# Side-chain changes in a nanobody against a bacterial nucleotidyltransferase domain protein

The target was a bacterial polymerase beta nucleotidyltransferase domain-containing protein.

Target sequence: MDKSQALEKAIEYAALVSEKIKPQKIILYGSYVKGNWKEESDIDIAVIVNAIEGDFLDMEAMLYKLRRNIDDRIEPILLEENNDESGFLNEILEHGQIIYSA

Starting nanobody, numbered sequentially along the chain: EVQLVESGGGLVQPGGSLTLSCAASGFTFSTYVMAWYRQAPGKKRELVAAIMPNGNPFYMDSVKGRFTISRDNAKNSVYLQMNSLRAEDTAVYYCARLDLGGDNTKSWGQGTLVTVSS

Computed backbone of the complex, before any changes:
Amino acid sequence: MDKSQALEKAIEYAALVSEKIKPQKIILYGSYVKGNWKEESDIDIAVIVNAIEGDFLDMEAMLYKLRRNIDDRIEPILLEENNDESGFLNEILEHGQIIYSA
Amino acid sequence: EVQLVESGGGLVQPGGSLTLSCAASGFTFSTYVMAWYRQAPGKKRELVAAIMPNGNPFYMDSVKGRFTISRDNAKNSVYLQMNSLRAEDTAVYYCARLDLGGDNTKSWGQGTLVTVSS
Repeated sequence: MDKSQALEKAIEYAALVSEKIKPQKIILYGSYVKGNWKEESDIDIAVIVNAIEGDFLDMEAMLYKLRRNIDDRIEPILLEENNDESGFLNEILEHGQIIYSA
Repeated sequence: EVQLVESGGGLVQPGGSLTLSCAASGFTFSTYVMAWYRQAPGKKRELVAAIMPNGNPFYMDSVKGRFTISRDNAKNSVYLQMNSLRAEDTAVYYCARLDLGGDNTKSWGQGTLVTVSS
């Protein structure tokens, strides 16, 4: 799968996710943004919400359920905008490709 | 019955502009993600842009900054403003409705031809 095909899948996924959980941002990151993807590479997608309270596992289960209708290579992660102890969110915001912003 | 009718295609010179329109009927338009796809001769149909019910747009890299997708929920219509057209934009353009609750199926219009040529 080339980058153009991966971005198409990412946008279709972002549209469906945005309707279900109302995120702040959805960002494509990983090998397709860095330019070192392989045929079997995951489509790495960060779903950024304002806050996660009490329903984290249900939201994650929803994200994985939704990918099955689009492409099984989609690897979603759920991140809180206000919780970036590792710096991972900041790295994604700085180097990722924003595909949705509220 | 879902109906999507595209219009506005035609012949335009490189660097020119066109506005495509899609009139929708047979469903609750304001609740669906709508999109434009295109198919060039000998190529697969590919996404161009998508638009959320609330008006938030998505663009493929090849058209970002040149094309603008919009919708008018009161008129059940989706638009694609195409600027700075290139020969590579030559294709049949299709309006589509995405199924948010199902298996990501799409309903399609008949298409409108855009030819960019000197």

Every structure described here, and every gain, loss or lack of change in binding, was computed rather than measured.

## F to R at position 58

The first mutant changed F to R at position 58 in the binder's CDR2 loop, where the ring had rested against target I11, A14, A15, I99 and Y100. The change seemed to hurt predicted binding severely. No reliable binding pose emerged, probably because a long, charged side chain suited this nonpolar patch poorly. The starting nanobody remained the working design.

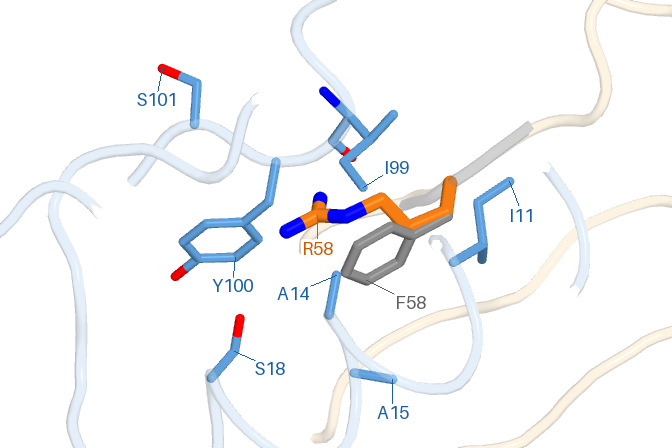
F to R at position 58, overlaid on the earlier pose, with the old side chain gray, the new one orange and target residues including I11, I99 and Y100 blue. Throughout, dashed lines are the polar contacts of just the one model drawn; the description keeps to bonds found in a majority of the models.

## V to I at position 33 and M to R at position 52

This mutant paired V to I at position 33 (CDR1) with M to R at position 52 (CDR2). Both old residues had touched target A15, and the methionine also reached S18, E19 and Y100. The model expected binding to fall. It could not place the mutant with confidence, and the effect of extra bulk could not be separated from that of charge.

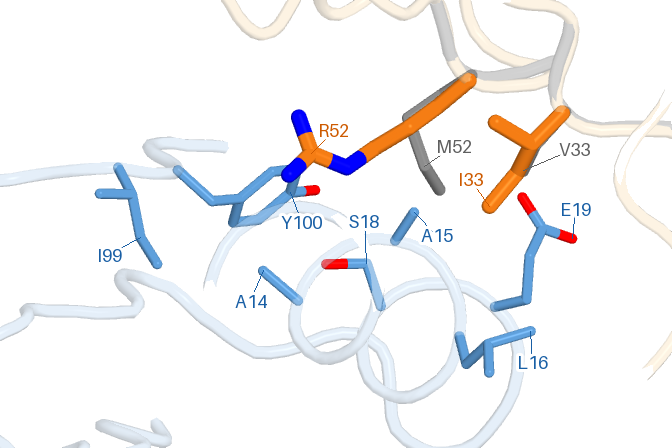
V to I at position 33 and M to R at position 52, overlaid on the earlier pose near target A15, E19 and Y100.

## L to R at position 98 and K to R at position 106

In CDR3, arginine replaced both L98, which had no consistent target contact, and K106, which had formed a salt bridge with target E12. Here the changes lowered predicted binding sharply. The pose was uncertain, so although position 106 kept its charge, the fate of the bridge was unknown.

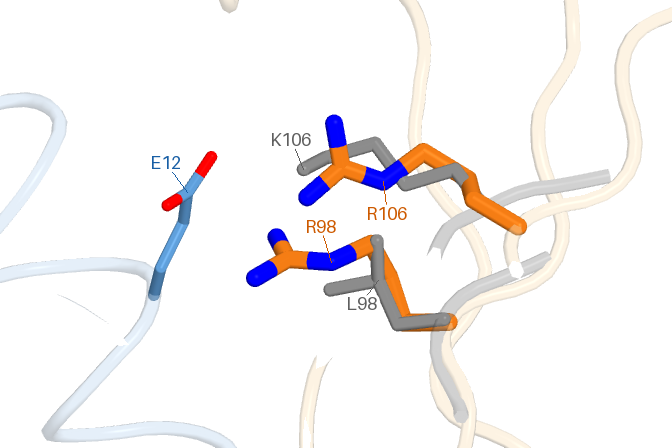
L to R at position 98 and K to R at position 106, overlaid on the earlier pose beside target E12.

## F to Y at position 58

F to Y at position 58 added a hydroxyl to the ring lying against the target's helix (I11, A14, A15) and strand (I99, Y100). This appeared to do great harm to modelled binding. No dependable complex was found, suggesting that the site had little room for a longer ring with a polar tip.

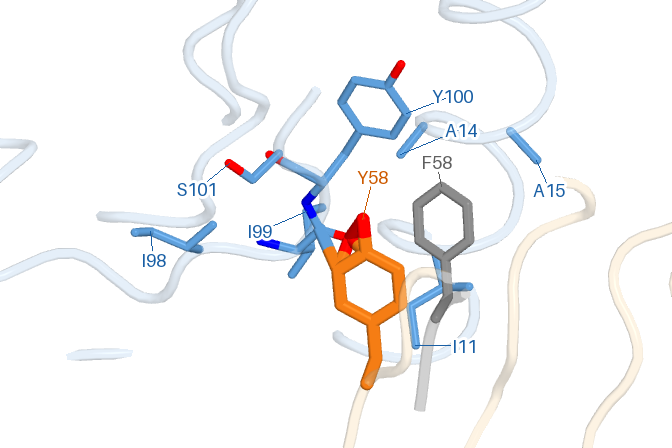
F to Y at position 58, with target I11, A14, A15, I99 and Y100.

## D to G at position 103

D to G at position 103 removed a CDR3 side chain with no lasting hold on the target. The model expected binding to stay about level. The glycine grazed target N69, and binder L100 gained contact with target A15, while binder N56 lost its hydrogen bond to target Y100. The aspartate seemed dispensable, but the change was not kept.

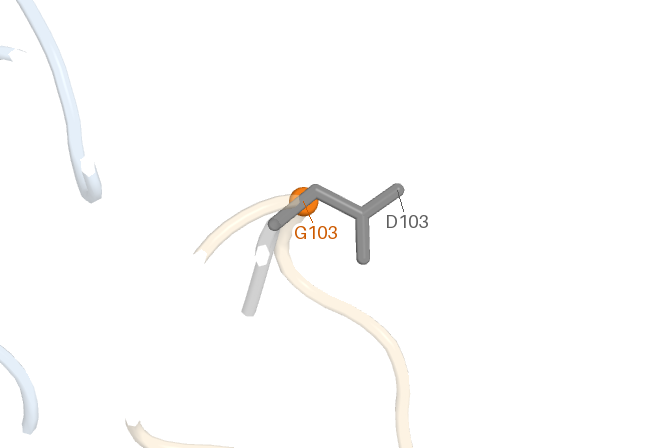
D to G at position 103, with the old binder overlaid on the new pose and no target residue near enough to draw.

## M to E at position 52 and P to L at position 53

M to E at position 52 came with P to L at position 53. The methionine had contacted target A15, S18, E19 and Y100, while the proline only brushed E19. Together the changes greatly lowered predicted binding. The pose was unresolved; repulsion from target E19 and altered CDR2 shape were both plausible causes.

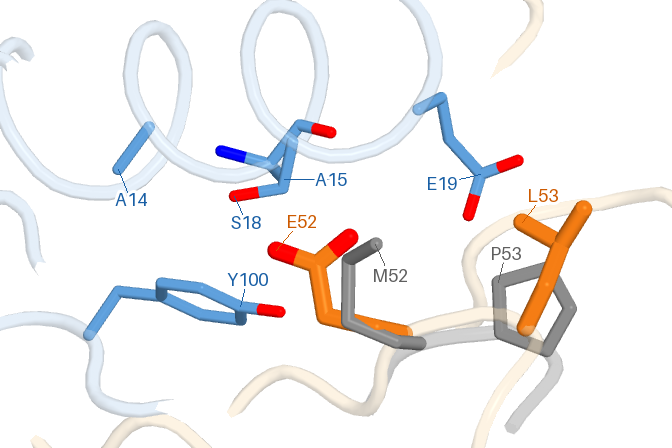
M to E at position 52 and P to L at position 53, overlaid on the earlier pose near target A15, E19 and Y100.

## P to R at position 53

P to R at position 53 replaced only the proline that skimmed target E19. The change seemed to hurt computed binding badly. Despite the prospect of a salt bridge, no convincing pose appeared, perhaps because the rigid proline had helped to shape CDR2.

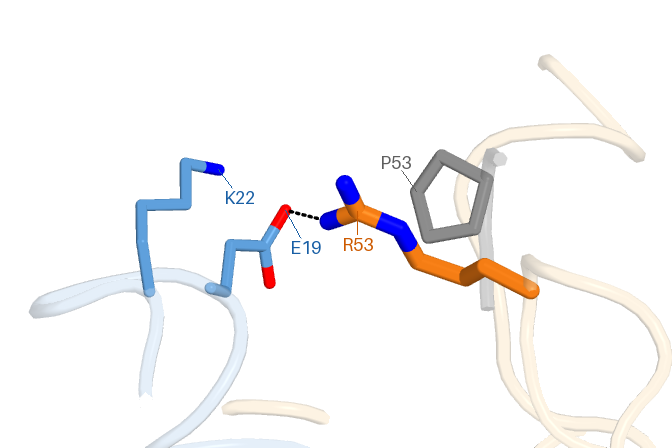
P to R at position 53, with target E19 and K22.

## P to L at position 53 and D to E at position 103

P to L at position 53 was combined with D to E at position 103. The proline had lightly touched target E19, and the aspartate had no regular partner. For this pair, the model expected binding to drop. The mutant could not be placed reliably. Loss of the proline was the likelier cause, given the other results at position 53, though neither change was tested alone.

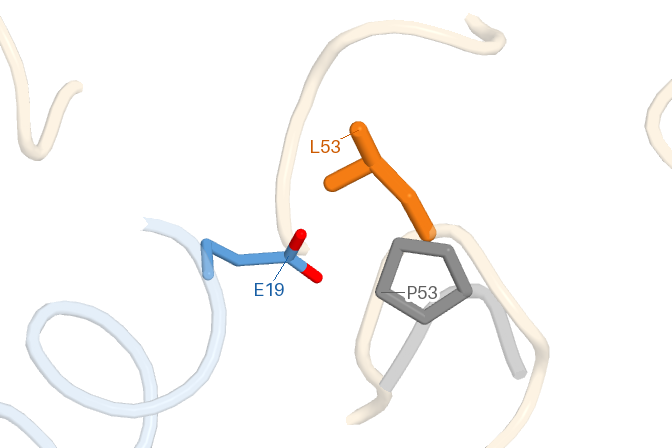
P to L at position 53, beside target E19.

## Y to L at position 59 and D to T at position 103

Y to L at position 59 removed a CDR2 ring that grazed target I11, while D to T at position 103 replaced the unengaged aspartate. Here predicted binding stayed roughly steady. Neither new residue made consistent contact, but the pose shifted. Binder Y37, N56 and F58 gained contacts with target E8, S101 and L7, respectively, while binder L47 and M52 lost some of theirs. These effects apparently balanced, and the working design was unchanged.

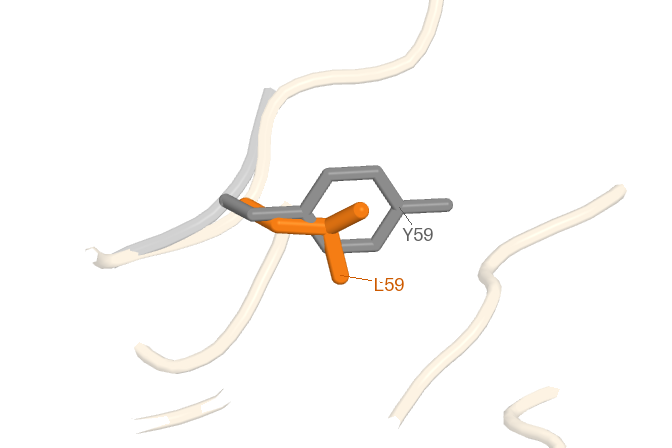
Y to L at position 59, with the old binder overlaid on the new pose and no target residue within drawing range.

## M to F at position 52 and L to F at position 98

Phenylalanine replaced both binder M52, which had lain against target A15, S18, E19 and Y100, and binder L98, which had no stable contact. The pair seemed to help predicted binding, and this mutant became the working design.

Binder F52 covered target A14, A15 and Y100, and binder F98 reached target I11 and E12. As the pose shifted, binder Y37 took over from L47 in hydrogen bonding to target E8, and binder N56 switched its hydrogen bond from target Y100 to the S101 backbone. Flat, nonpolar rings probably fitted well around the helix's small alanines, although neither change could be credited alone.

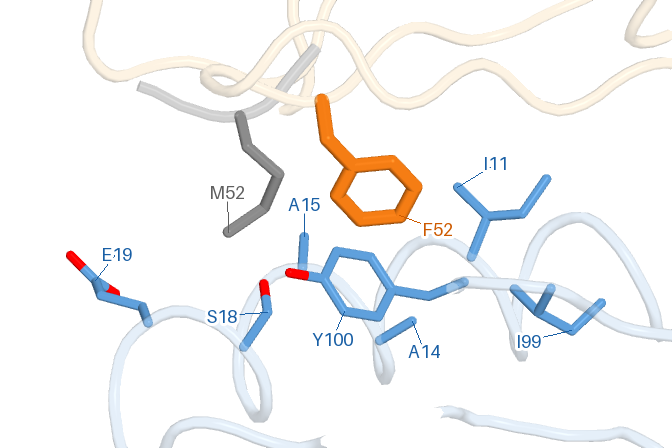
M to F at position 52, with target A14, A15 and Y100.

## F to N at position 52

F to N at position 52 put a small amide in place of the ring covering target A14, A15 and Y100. The model expected binding to fall steeply. It found no trustworthy pose, consistent with a need for broad nonpolar contact at this position.

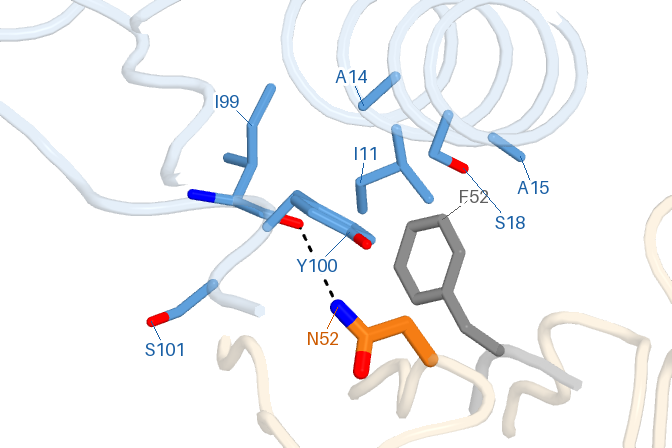
F to N at position 52, with target A14, A15, I99 and Y100.

## F to N at position 58

F to N at position 58 replaced a ring that now touched target L7, I11 and I99. Here the change raised predicted binding, and it was carried forward.

The asparagine still met target I11 and I99 and added a hydrogen bond to the I99 backbone. In the shifted pose, binder Y37 moved its hydrogen bond from target E8 to E12, binder F52 reached target S18, and binder F98 left target I11. A compact amide could apparently pair with the strand's backbone where the longer arginine and tyrosine had not fitted, though those were tested in the starting design.

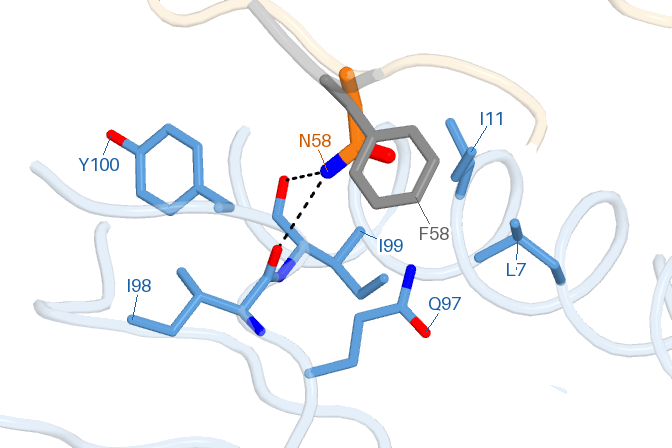
F to N at position 58, with target L7, I11 and I99.

## F to Y at position 52

F to Y at position 52 added a hydroxyl to the ring contacting target A14, A15, S18 and Y100. This appeared to hurt modelled binding. The nanobody adopted a different pose, with the tyrosine against target L57 and hydrogen bonded to target E60. The original patch may have had no place for the hydroxyl.

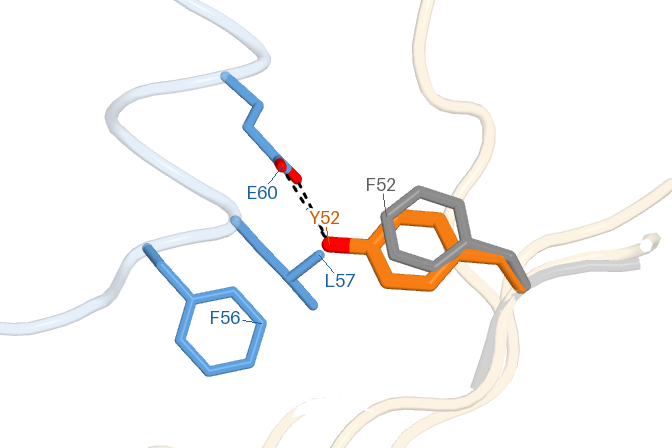
F to Y at position 52, with the old binder overlaid on the new pose near target F56, L57 and E60.

## P to A at position 57

P to A at position 57 altered a CDR2 residue with no sustained target contact. The model expected binding to rise, and the change joined the working design.

The alanine made no steady contact either. Binder F52 traded target S18 for I99, binder F98 regained target I11 as binder L47 lost it, and binder Y37 returned from target E12 to E8. The benefit was presumably indirect, with a less constrained backbone letting nearby residues settle.

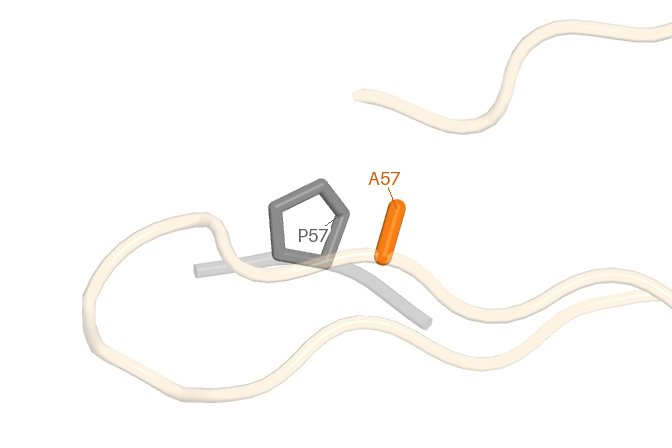
P to A at position 57, with no target residue close enough to show.

## F to M at position 98

F to M at position 98 substituted a flexible chain for the ring spanning target I11, E12 and A15. Here the change lowered computed binding. Methionine retained target I11 and E12 but lost A15, suggesting that the ring's breadth mattered.

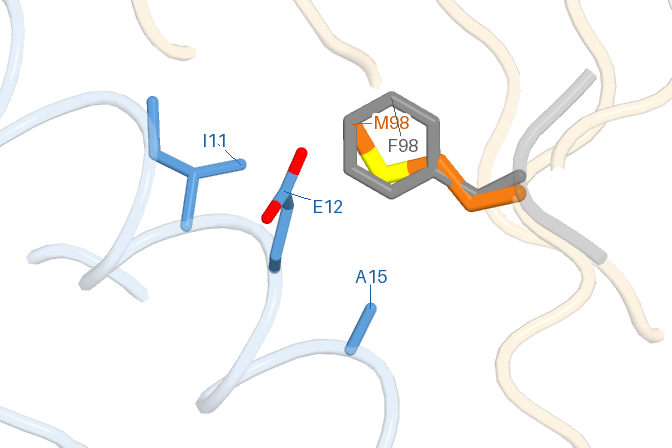
F to M at position 98, with target I11, E12 and A15.

## F to I at position 52

F to I at position 52 introduced a branched side chain where the ring had met target A14, A15, I99 and Y100. It seemed to hurt predicted binding severely. Isoleucine touched only target I11 and I99, and binder V33 lost target A15. New contacts from binder L47 and A50 evidently did not compensate, so position 52 appeared to need a particular shape as well as hydrophobicity.

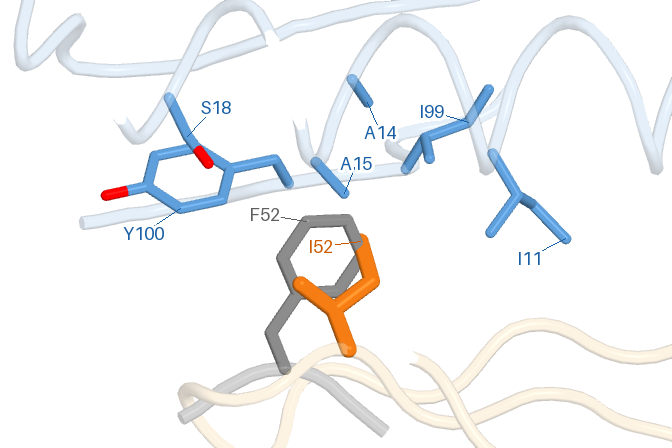
F to I at position 52, with target I11, A15, I99 and Y100.

## F to H at position 98

F to H at position 98 placed a smaller, more polar ring where phenylalanine had touched target I11, E12 and A15. The model expected binding to decline. Histidine kept target E12 and A15 but lost I11, probably being a poorer partner for that nonpolar side chain.

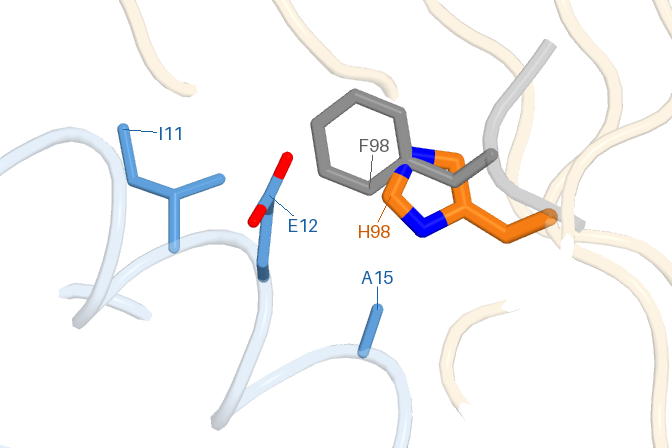
F to H at position 98, with target I11, E12 and A15.

## F to R at position 98

F to R at position 98 exchanged the ring over target I11, E12 and A15 for a positive charge. Here predicted binding dropped sharply. Arginine formed salt bridges with target E8 and E12 but left I11 and A15. Elsewhere in CDR3, L100 lost target E19, and binder G102 and N104 lost their hydrogen bonds to target N69 and E12, respectively. The charge pairs apparently could not repay the lost packing and disturbed loop.

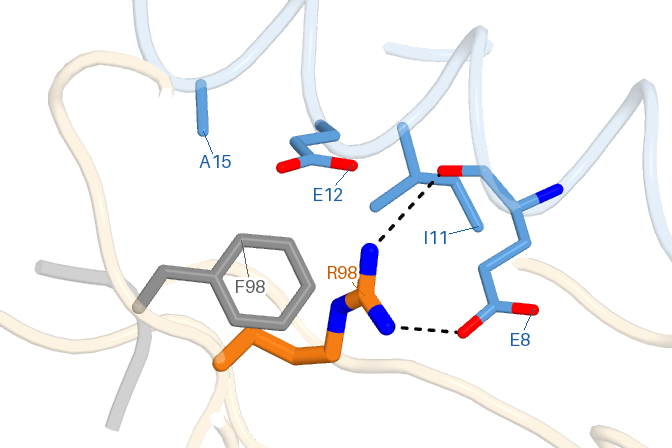
F to R at position 98, with target E8, I11, E12 and A15.

## N to Y at position 104

N to Y at position 104 enlarged a CDR3 residue that had hydrogen bonded to target E12 and touched I70. The change seemed to weaken predicted binding. Tyrosine lay against target L16 and N69 instead, and the backbone of binder G102 lost its hydrogen bond to N69. The ring was probably too large for the asparagine's niche.

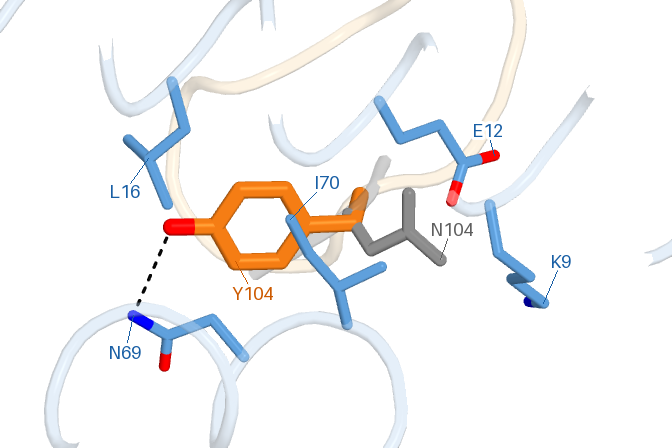
N to Y at position 104, with target E12, L16, N69 and I70.

## The combined changes at positions 52, 57, 58 and 98

The best design carried M to F at position 52, P to A at position 57, F to N at position 58 and L to F at position 98. Its predicted binding was far better than that of the starting nanobody, and its interface was modelled with confidence.

Final sequence: EVQLVESGGGLVQPGGSLTLSCAASGFTFSTYVMAWYRQAPGKKRELVAAIFPNGNANYMDSVKGRFTISRDNAKNSVYLQMNSLRAEDTAVYYCARFDLGGDNTKSWGQGTLVTVSS

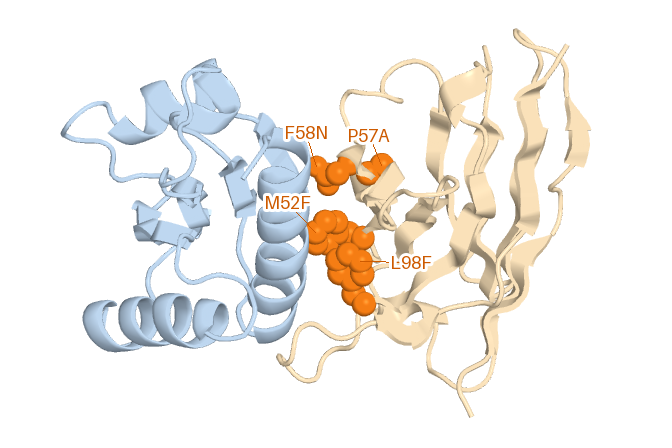
The whole final complex, with the target pale blue, the binder pale orange and the changed side chains as orange spheres.

The predictions favored a binder that covered the target's nonpolar patch of I11, A14, A15, I99 and Y100 with phenylalanines at positions 52 and 98. They also favored a compact amide at position 58, bonded to the target's I99 backbone, and alanine over proline at position 57.

Polar contacts surrounded this core, although most were not tested individually. Binder N54 and N56 bonded to the target's S101 backbone, binder N104 and K106 engaged target E12, and framework residues Y37 and D61 met target E8 and K3, respectively.

The predictions argued against polar, charged or non-aromatic replacements for either phenylalanine, arginine or tyrosine at position 58, a bulky ring at position 104, and loss of the binder's P53. Although the site held several glutamates, every mutant that introduced an arginine was predicted to bind less well.